# Designing a minibinder for a HEPN domain-containing protein

The target is a HEPN domain-containing protein from a Chthoniobacterales bacterium.

Target sequence: MKGNRDAARAWLAKGESDLAAAHLCINADIALDAAWFHCQQAVEKFLKAWLVARETQFPFVHDLGKLVSLCAGSDTHFERLRPEALALTPFAVQVRYSAEFWPTGSDANLALQAAKTIQQVVKERWPVS

Starting binder: SEEDEKERKKEIKQLEKDIPKYEKELKKLIKALKKSSSKKDRKELKKQINATTARIAIRKIVLNNLLNQ

The two are predicted to dock like this:
């Protein structure tokens, strides 16, 4: 039980590290594709943190939509995050070309805003005890 | 705060301007792809379509969030 709380907090901290990396890239106006990727990674880690805190098993899942579905199975408020999660993973079926996607500063800043919305919901909906 | 509300309204206005611009660009790209037979041109157009689609999607999400505050 204490191990799950520590693991959940570790996932949360790693997601916050990804947000910090995205913010630095955006402020420097460089590596904006990496900034977008860090926003995706942050959200993945925030949703996993929540699932670990709930003691919910998840296989090696990287699909943000699937992670939202897993969270929503226990707390339906998470269903409202599906649009943000999908927008951060914009072409899972046809295009997974991060090498082909070159976001502008505006694009990356909006991705950061979407990731922060998910972070806020995860923290506000953090499981008690 | 009054400054936060002013920034929110400014961002809403910018998003409402940008979304129709990108939607118009997307329509032009889709039409160009339908007319294209060149392998190289089609590959480039698909890249631009994917990027423009992503730009529209993220902007619509952020706009919706700002409107529902």
């Amino acid at each position: 039980m204490k191990g799950n709380r520590d693991a959940a907090r570790a996932w949360l901290a790693k997601g916050e590290s990804d947000l910090a990396a995205a913010h630095l890239c955006i402020n420097a106006d460089i590596a904006l594709d990496a900034a977008w990727f860090h926003c995706q990674q942050a959200v993945e880690k925030f949703l996993k943190a929540w699932l670990v805190a709930r003691e919910t098993q998840f296989p090696f899942v990287h699909d943000l939509g699937k992670l939202v579905s897993l969270c929503a199975g226990s707390d339906t408020h998470f269903e409202r995050l599906r649009p943000e999660a999908l927008a951060l993973t914009p072409f899972a079926v046809q295009v997974r070309y991060s090498a082909e996607f070159w976001p502008t500063g505006s694009d990356a800043n909006l991705a950061l805003q979407a990731a922060k919305t998910i972070q806020q919901v995860v923290k506000e909906r953090w499981p008690v005890s | 705060s009054e400054e936060d509300e002013k920034e929110r309204k400014k961002e809403i206005k910018q998003l409402e301007k940008d979304i129709p611009k990108y939607e118009k660009e997307l329509k032009k790209l889709i039409k160009a792809l339908k007319k294209s037979s060149s392998k190289k041109d089609r590959k480039e157009l698909k890249k631009q379509i994917n990027a423009t689609t992503a730009r529209i999607a993220i902007r619509k999400i952020v706009l919706n969030n700002l409107l529902n505050q």

All structures and binding outcomes here are computed, and none has been measured.

## Design 1: A57T+R59N

What do threonine and asparagine do in the binder's second helix?

Result: The design is predicted to bind much worse, with no reliable pose. Binder R59 had hydrogen-bonded to target S106, formed a salt bridge with D107 and rested against L110, while A57 only grazed A87. Short, neutral asparagine probably cannot replace that arginine.

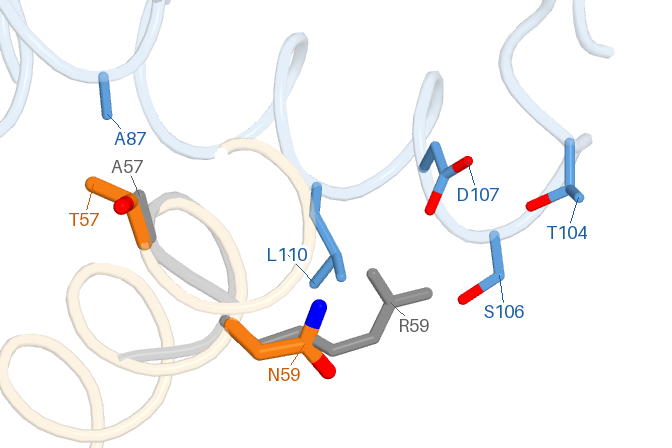
A57T+R59N overlaid on the earlier pose near target A87, S106, D107 and L110, with old side chains gray, new ones orange and target residues blue. Only one of the repeated predictions is pictured each time, with dashes for its possible hydrogen bonds; a bond that most other predictions lack is treated as absent in the text.

## Design 2: A51Q+I58M+N65I

How do these three substitutions along the same helix fare?

Result: Predicted binding is worse, and the pose is uncertain. Originally A51 touched target F101, I58 nestled against W36, L110 and A111, and N65 hydrogen-bonded to E84. Isoleucine cannot make that bond, though any of the three could be responsible.

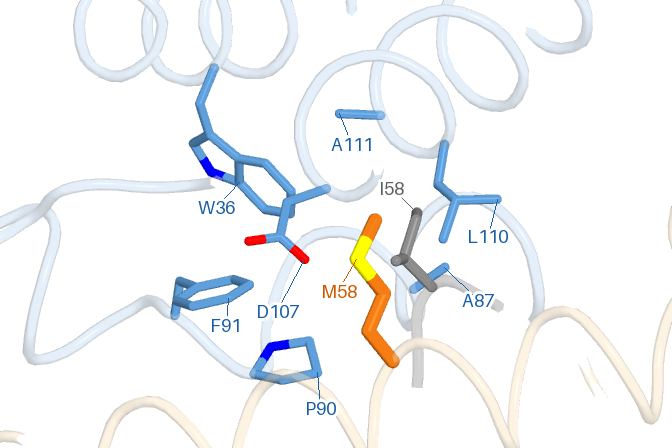
I58M with target W36, L110 and A111.

## Design 3: R55G+I58V

What if two side chains shrink?

Result: This pair is predicted to bind much worse and has no dependable pose. Glycine removes R55's salt bridge to target D107 and its hydrogen bond to the W102 backbone. Valine offers less carbon to the hydrophobic patch around W36.

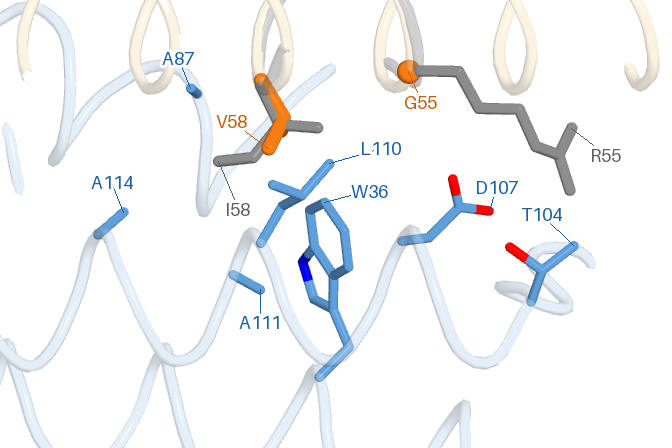
R55G+I58V overlaid on the earlier pose near target W36, D107 and L110.

## Design 4: A54V+N65Y

What if two side chains grow?

Result: Modelled binding is much worse, with no settled placement. Binder A54 lay against target P90 and F91, where branched valine may not fit. Tyrosine also puts a bulky ring where N65 bonded to E84.

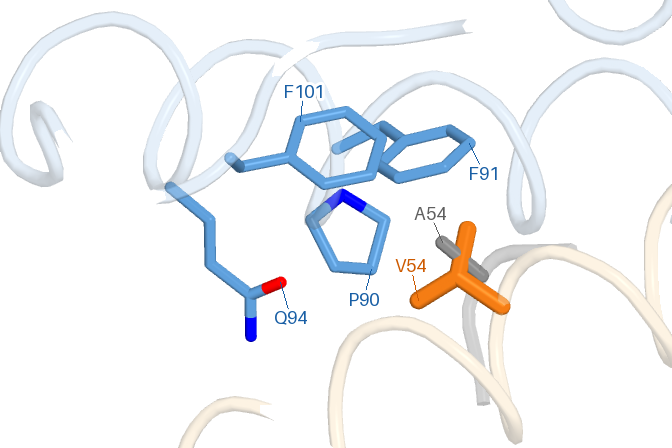
A54V with target P90, F91 and F101.

## Design 5: N50M+A57M

How does a pair of methionines do?

Result: The binder is predicted to bind worse. Position 50 trades contact with target F91 for Q94, including a backbone hydrogen bond, while M57 only brushes A87 and P90. The extra hydrophobic surface seems to find little to cover.

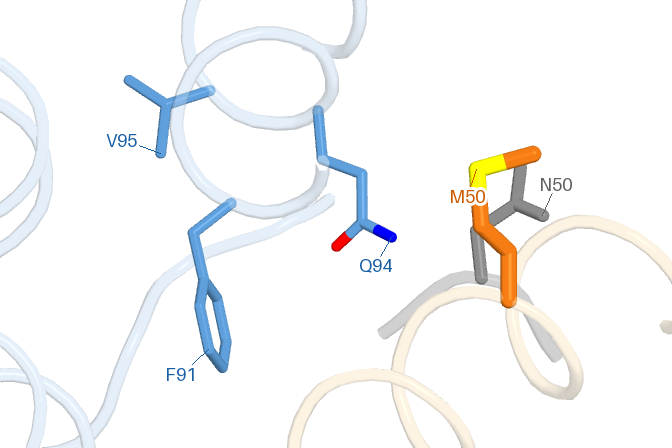
N50M with target F91, Q94 and V95.

## Design 6: A54G+R59G+I61M

What comes of two glycines and a methionine?

Result: Much worse binding is predicted, and the pose is unreliable. The side chains that met target P90 and D107 are gone, and I61, which lay against P83 and E84, is reshaped. Glycines may also loosen the helix.

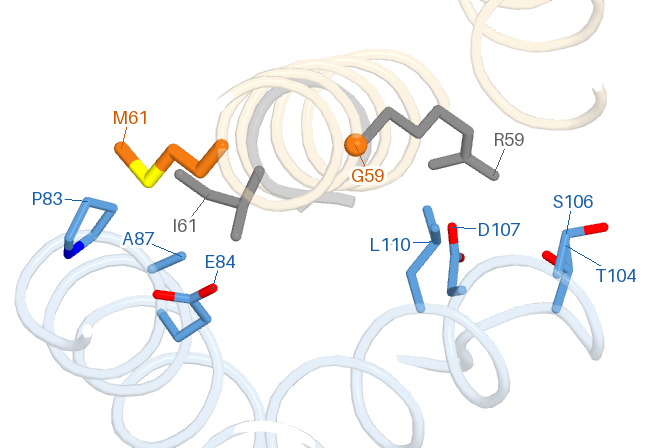
R59G and I61M with target P83, E84, D107 and L110.

## Design 7: E11N+I61M

How does I61M fare with a substitution in the first helix?

Result: This combination is predicted to bind worse, without a clear pose. Binder E11 had hydrogen-bonded to target Q113, which shorter asparagine may not reach. Flexible methionine could also suit P83 and E84 less well than isoleucine.

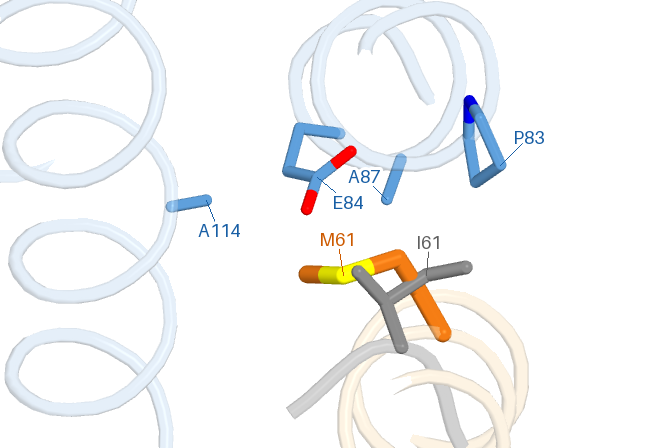
I61M with target P83, E84 and A87.

## Design 8: E11Q+N65E

What happens when an acid becomes an amide, and an amide an acid?

Result: The pair is predicted to bind better and becomes the best design so far, so both substitutions carry forward. Q11 keeps the hydrogen bond to target Q113. E65 gives up the bond to E84 but lies against both E84 and T117, hydrogen-bonding to the latter. Its longer reach may outweigh having a like charge nearby.

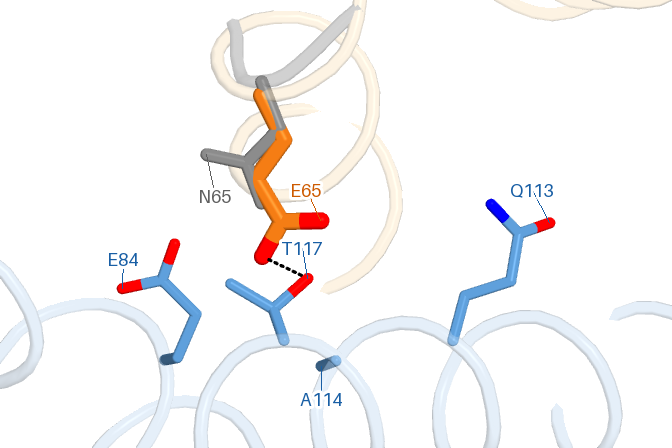
N65E with target E84, Q113 and T117.

## Design 9: T53F+R59Q

What do phenylalanine and glutamine bring?

Result: Predicted binding is much worse than for design 8, with no trustworthy pose. T53 had no lasting target contact, so the ring's effect is hard to judge. Glutamine cannot form R59's salt bridge with target D107.

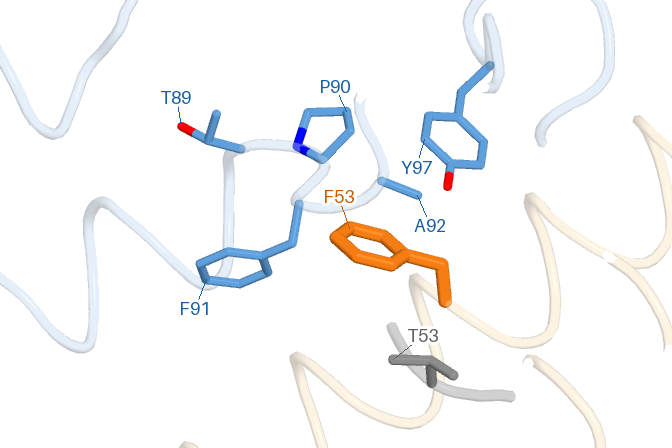
T53F with target P90, F91 and Y97.

## Design 10: K47D+I61E

How do two more acids fare?

Result: They are predicted to bind much worse, leaving the pose unresolved. Binder K47 had a salt bridge with target E100, and I61 sat against P83 and E84. Both substitutions put negative charge near a target glutamate, so repulsion is plausible.

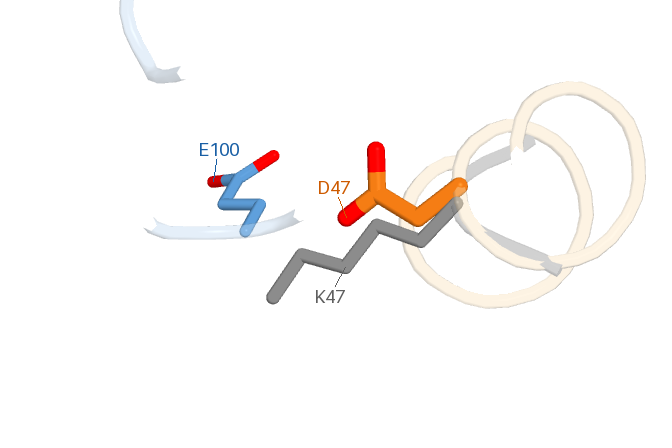
K47D overlaid on the earlier pose beside target E100.

## Design 11: A54D+R59K

What about aspartate at 54 and lysine at 59?

Result: The prediction is much worse binding and no firm pose. In design 8, A54 touches target F101, an unwelcoming neighbor for a charge. Lysine keeps R59's charge but may miss its hydrogen bond to S106.

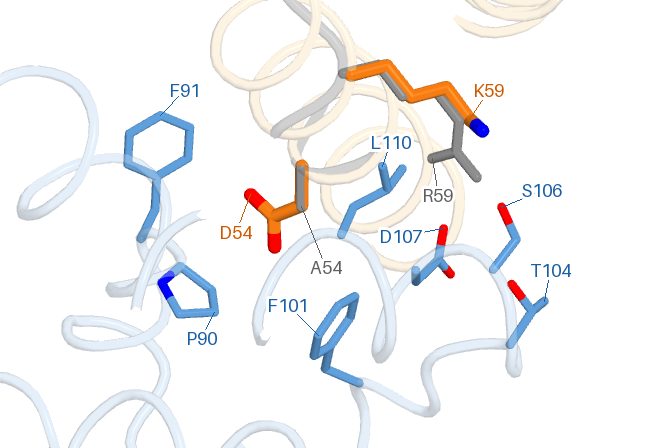
A54D+R59K overlaid on the earlier pose near target F101, S106 and D107.

## Design 12: L15Q+N50R+A51G

How do these changes across both helices play out?

Result: The variant is predicted to bind much worse and cannot be placed reliably. In design 8, N50 has no lasting contact and A51 only skims target F101. L15 covers target L110, making polar glutamine a suspect.

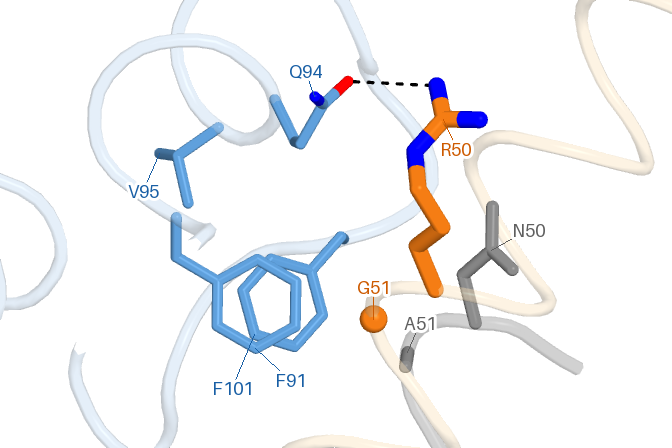
N50R and A51G with target F91, Q94 and F101.

## Design 13: Q11M+E65Q

What happens when positions 11 and 65 change again?

Result: Much worse binding is predicted. M11 loses the hydrogen bond to target Q113, which may matter. Q65 bonds to both E84 and T117 and removes the like-charge pairing, so its contacts do not explain the drop.

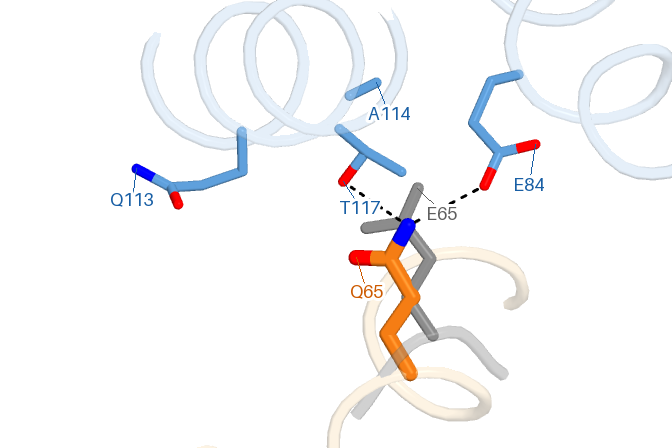
E65Q with target E84, Q113 and T117.

## Design 14: L15A+L66R

What if two leucines become alanine and arginine?

Result: This design is predicted to bind much worse. A15 no longer reaches target L110, and R66 loses leucine's faint touch on Q113. Although binder A57 settles against A87, V62 loses L110 and Q113, and E65 stops packing against E84.

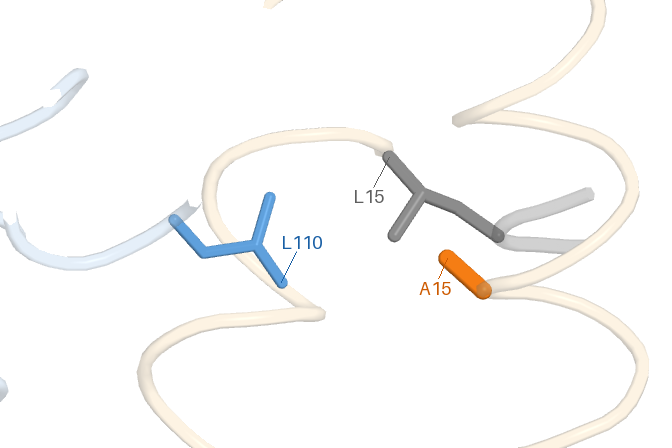
L15A beside target L110.

## Design 15: L15A+L66P

And with proline at 66?

Result: Predicted binding is worse than for design 8. The same contacts disappear at binder positions 15, 62, 65 and 66, suggesting that one or both leucines help seat this end of the helix. The contacts do not explain why proline costs less than arginine.

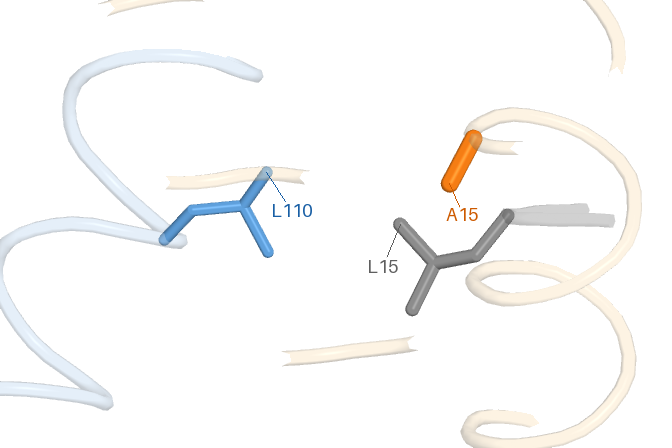
L15A with target L110.

## Design 16: E7A+A51S

How do alanine at 7 and serine at 51 compare?

Result: The design is predicted to bind about as well as design 8, and neither substitution is kept. Position 7 has no steady target contact either way. S51, still small, makes fuller contact with target F101 without an evident benefit.

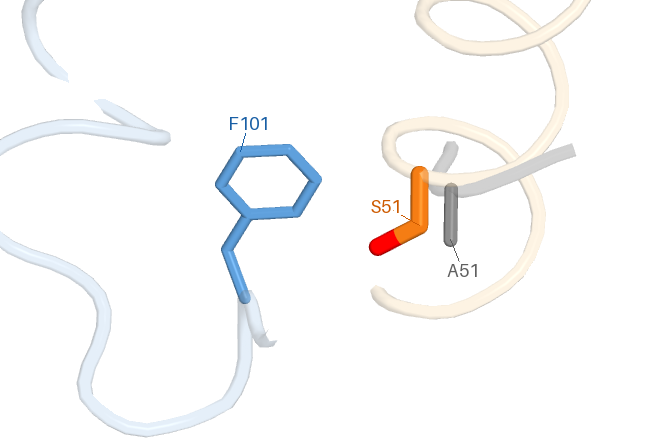
A51S beside target F101.

## Design 17: I58V+E65Q

What do these two conservative substitutions do together?

Result: They are predicted to bind much worse. V58 keeps target W36 and L110 but loses A111, perhaps underfilling the patch. Q65 again bonds to E84 and T117. Elsewhere, binder N50 meets V95, and binder E44 approaches the like-charged E100. Each substitution has now appeared in two poor designs, though never alone.

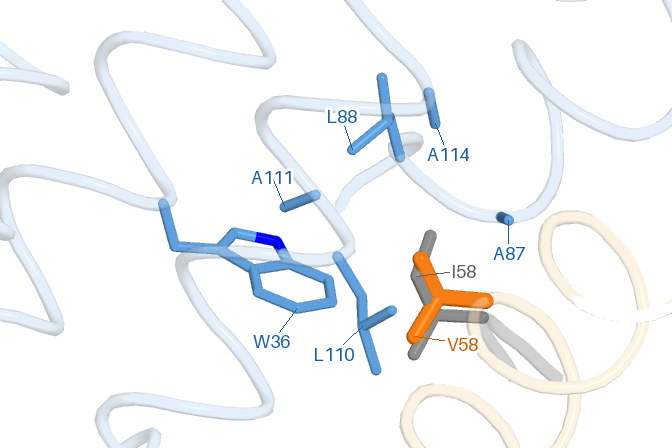
I58V with target W36, L110 and A111.

## Design 18: R55K+I61V

What about lysine at 55 and valine at 61?

Result: Better binding is predicted, making this the best design so far, and both carry forward. K55 loses the bond to the target's W102 backbone but keeps the D107 salt bridge, suggesting that charge matters more here. V61 holds P83 and E84 and also touches A87.

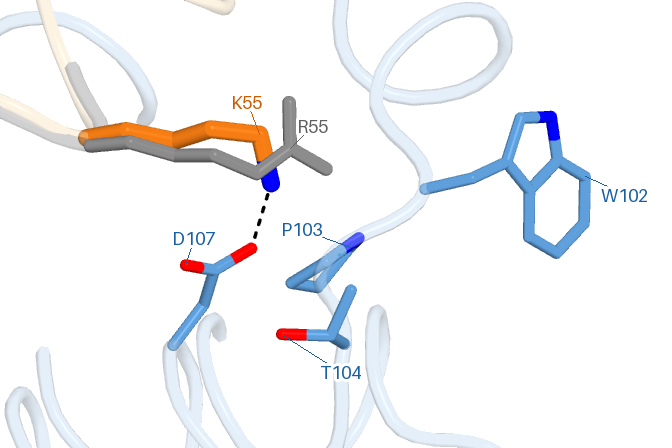
R55K with target W102, T104 and D107.

## Design 19: E44K+K47G+T53K

How do two new lysines and a glycine fare?

Result: The trio is predicted to bind better than design 18, and all three stay. K44, replacing a glutamate with no steady contact, now lies against target E100, as does binder Q48. G47 gives up lysine's contact and only grazes S98 and E100, while K53 finds no lasting partner. Swapping an acid for a base near E100 may help, though no substitution is isolated.

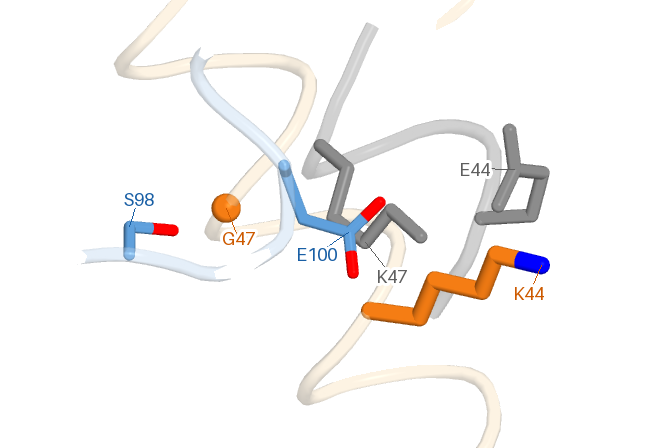
E44K and K47G with target S98 and E100.

## The final design

Design 19 is the best overall, carrying E11Q+E44K+K47G+T53K+R55K+I61V+N65E. It is predicted to bind much better than the start, with a confidently modelled interface.

Final binder: SEEDEKERKKQIKQLEKDIPKYEKELKKLIKALKKSSSKKDRKKLKGQINATKAKIAIRKVVLNELLNQ

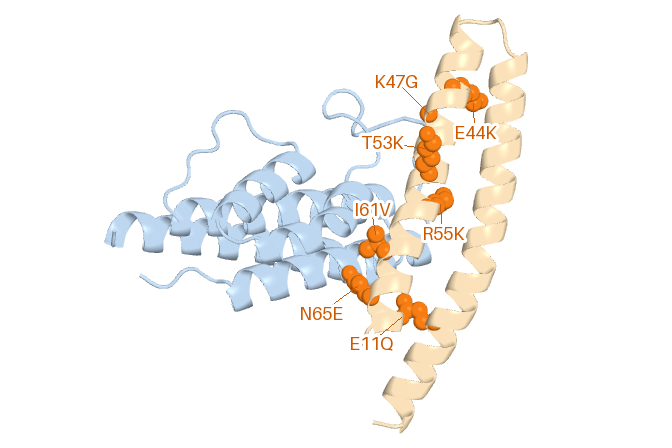
The final complex, with the target pale blue, the binder pale orange and side chains that differ from the start as orange spheres.

## What this target wants

Because substitutions always came in groups, these preferences are inferences. The predictions favor a hydrophobic center: binder I58 against target W36, L110 and A111, with L15 and V62 also covering L110. They favor compact, branched valine at 61 beside P83 and E84, and small residues at 51, 54 and 57, facing F101, P90 and A87.

Around that center, they favor positive charge toward target D107, from lysine or arginine at 55 and arginine at 59, whose every replacement came with much worse predicted binding. Lysine at 44 suits E100. Glutamine at 11 bonds to Q113, and glutamate at 65 to T117, despite nearby E84.

The predictions argue against acids at 47 and 61, bulk or charge at 54, shrinking I58, replacing L15 and L66, and glutamine or large nonpolar side chains at 65.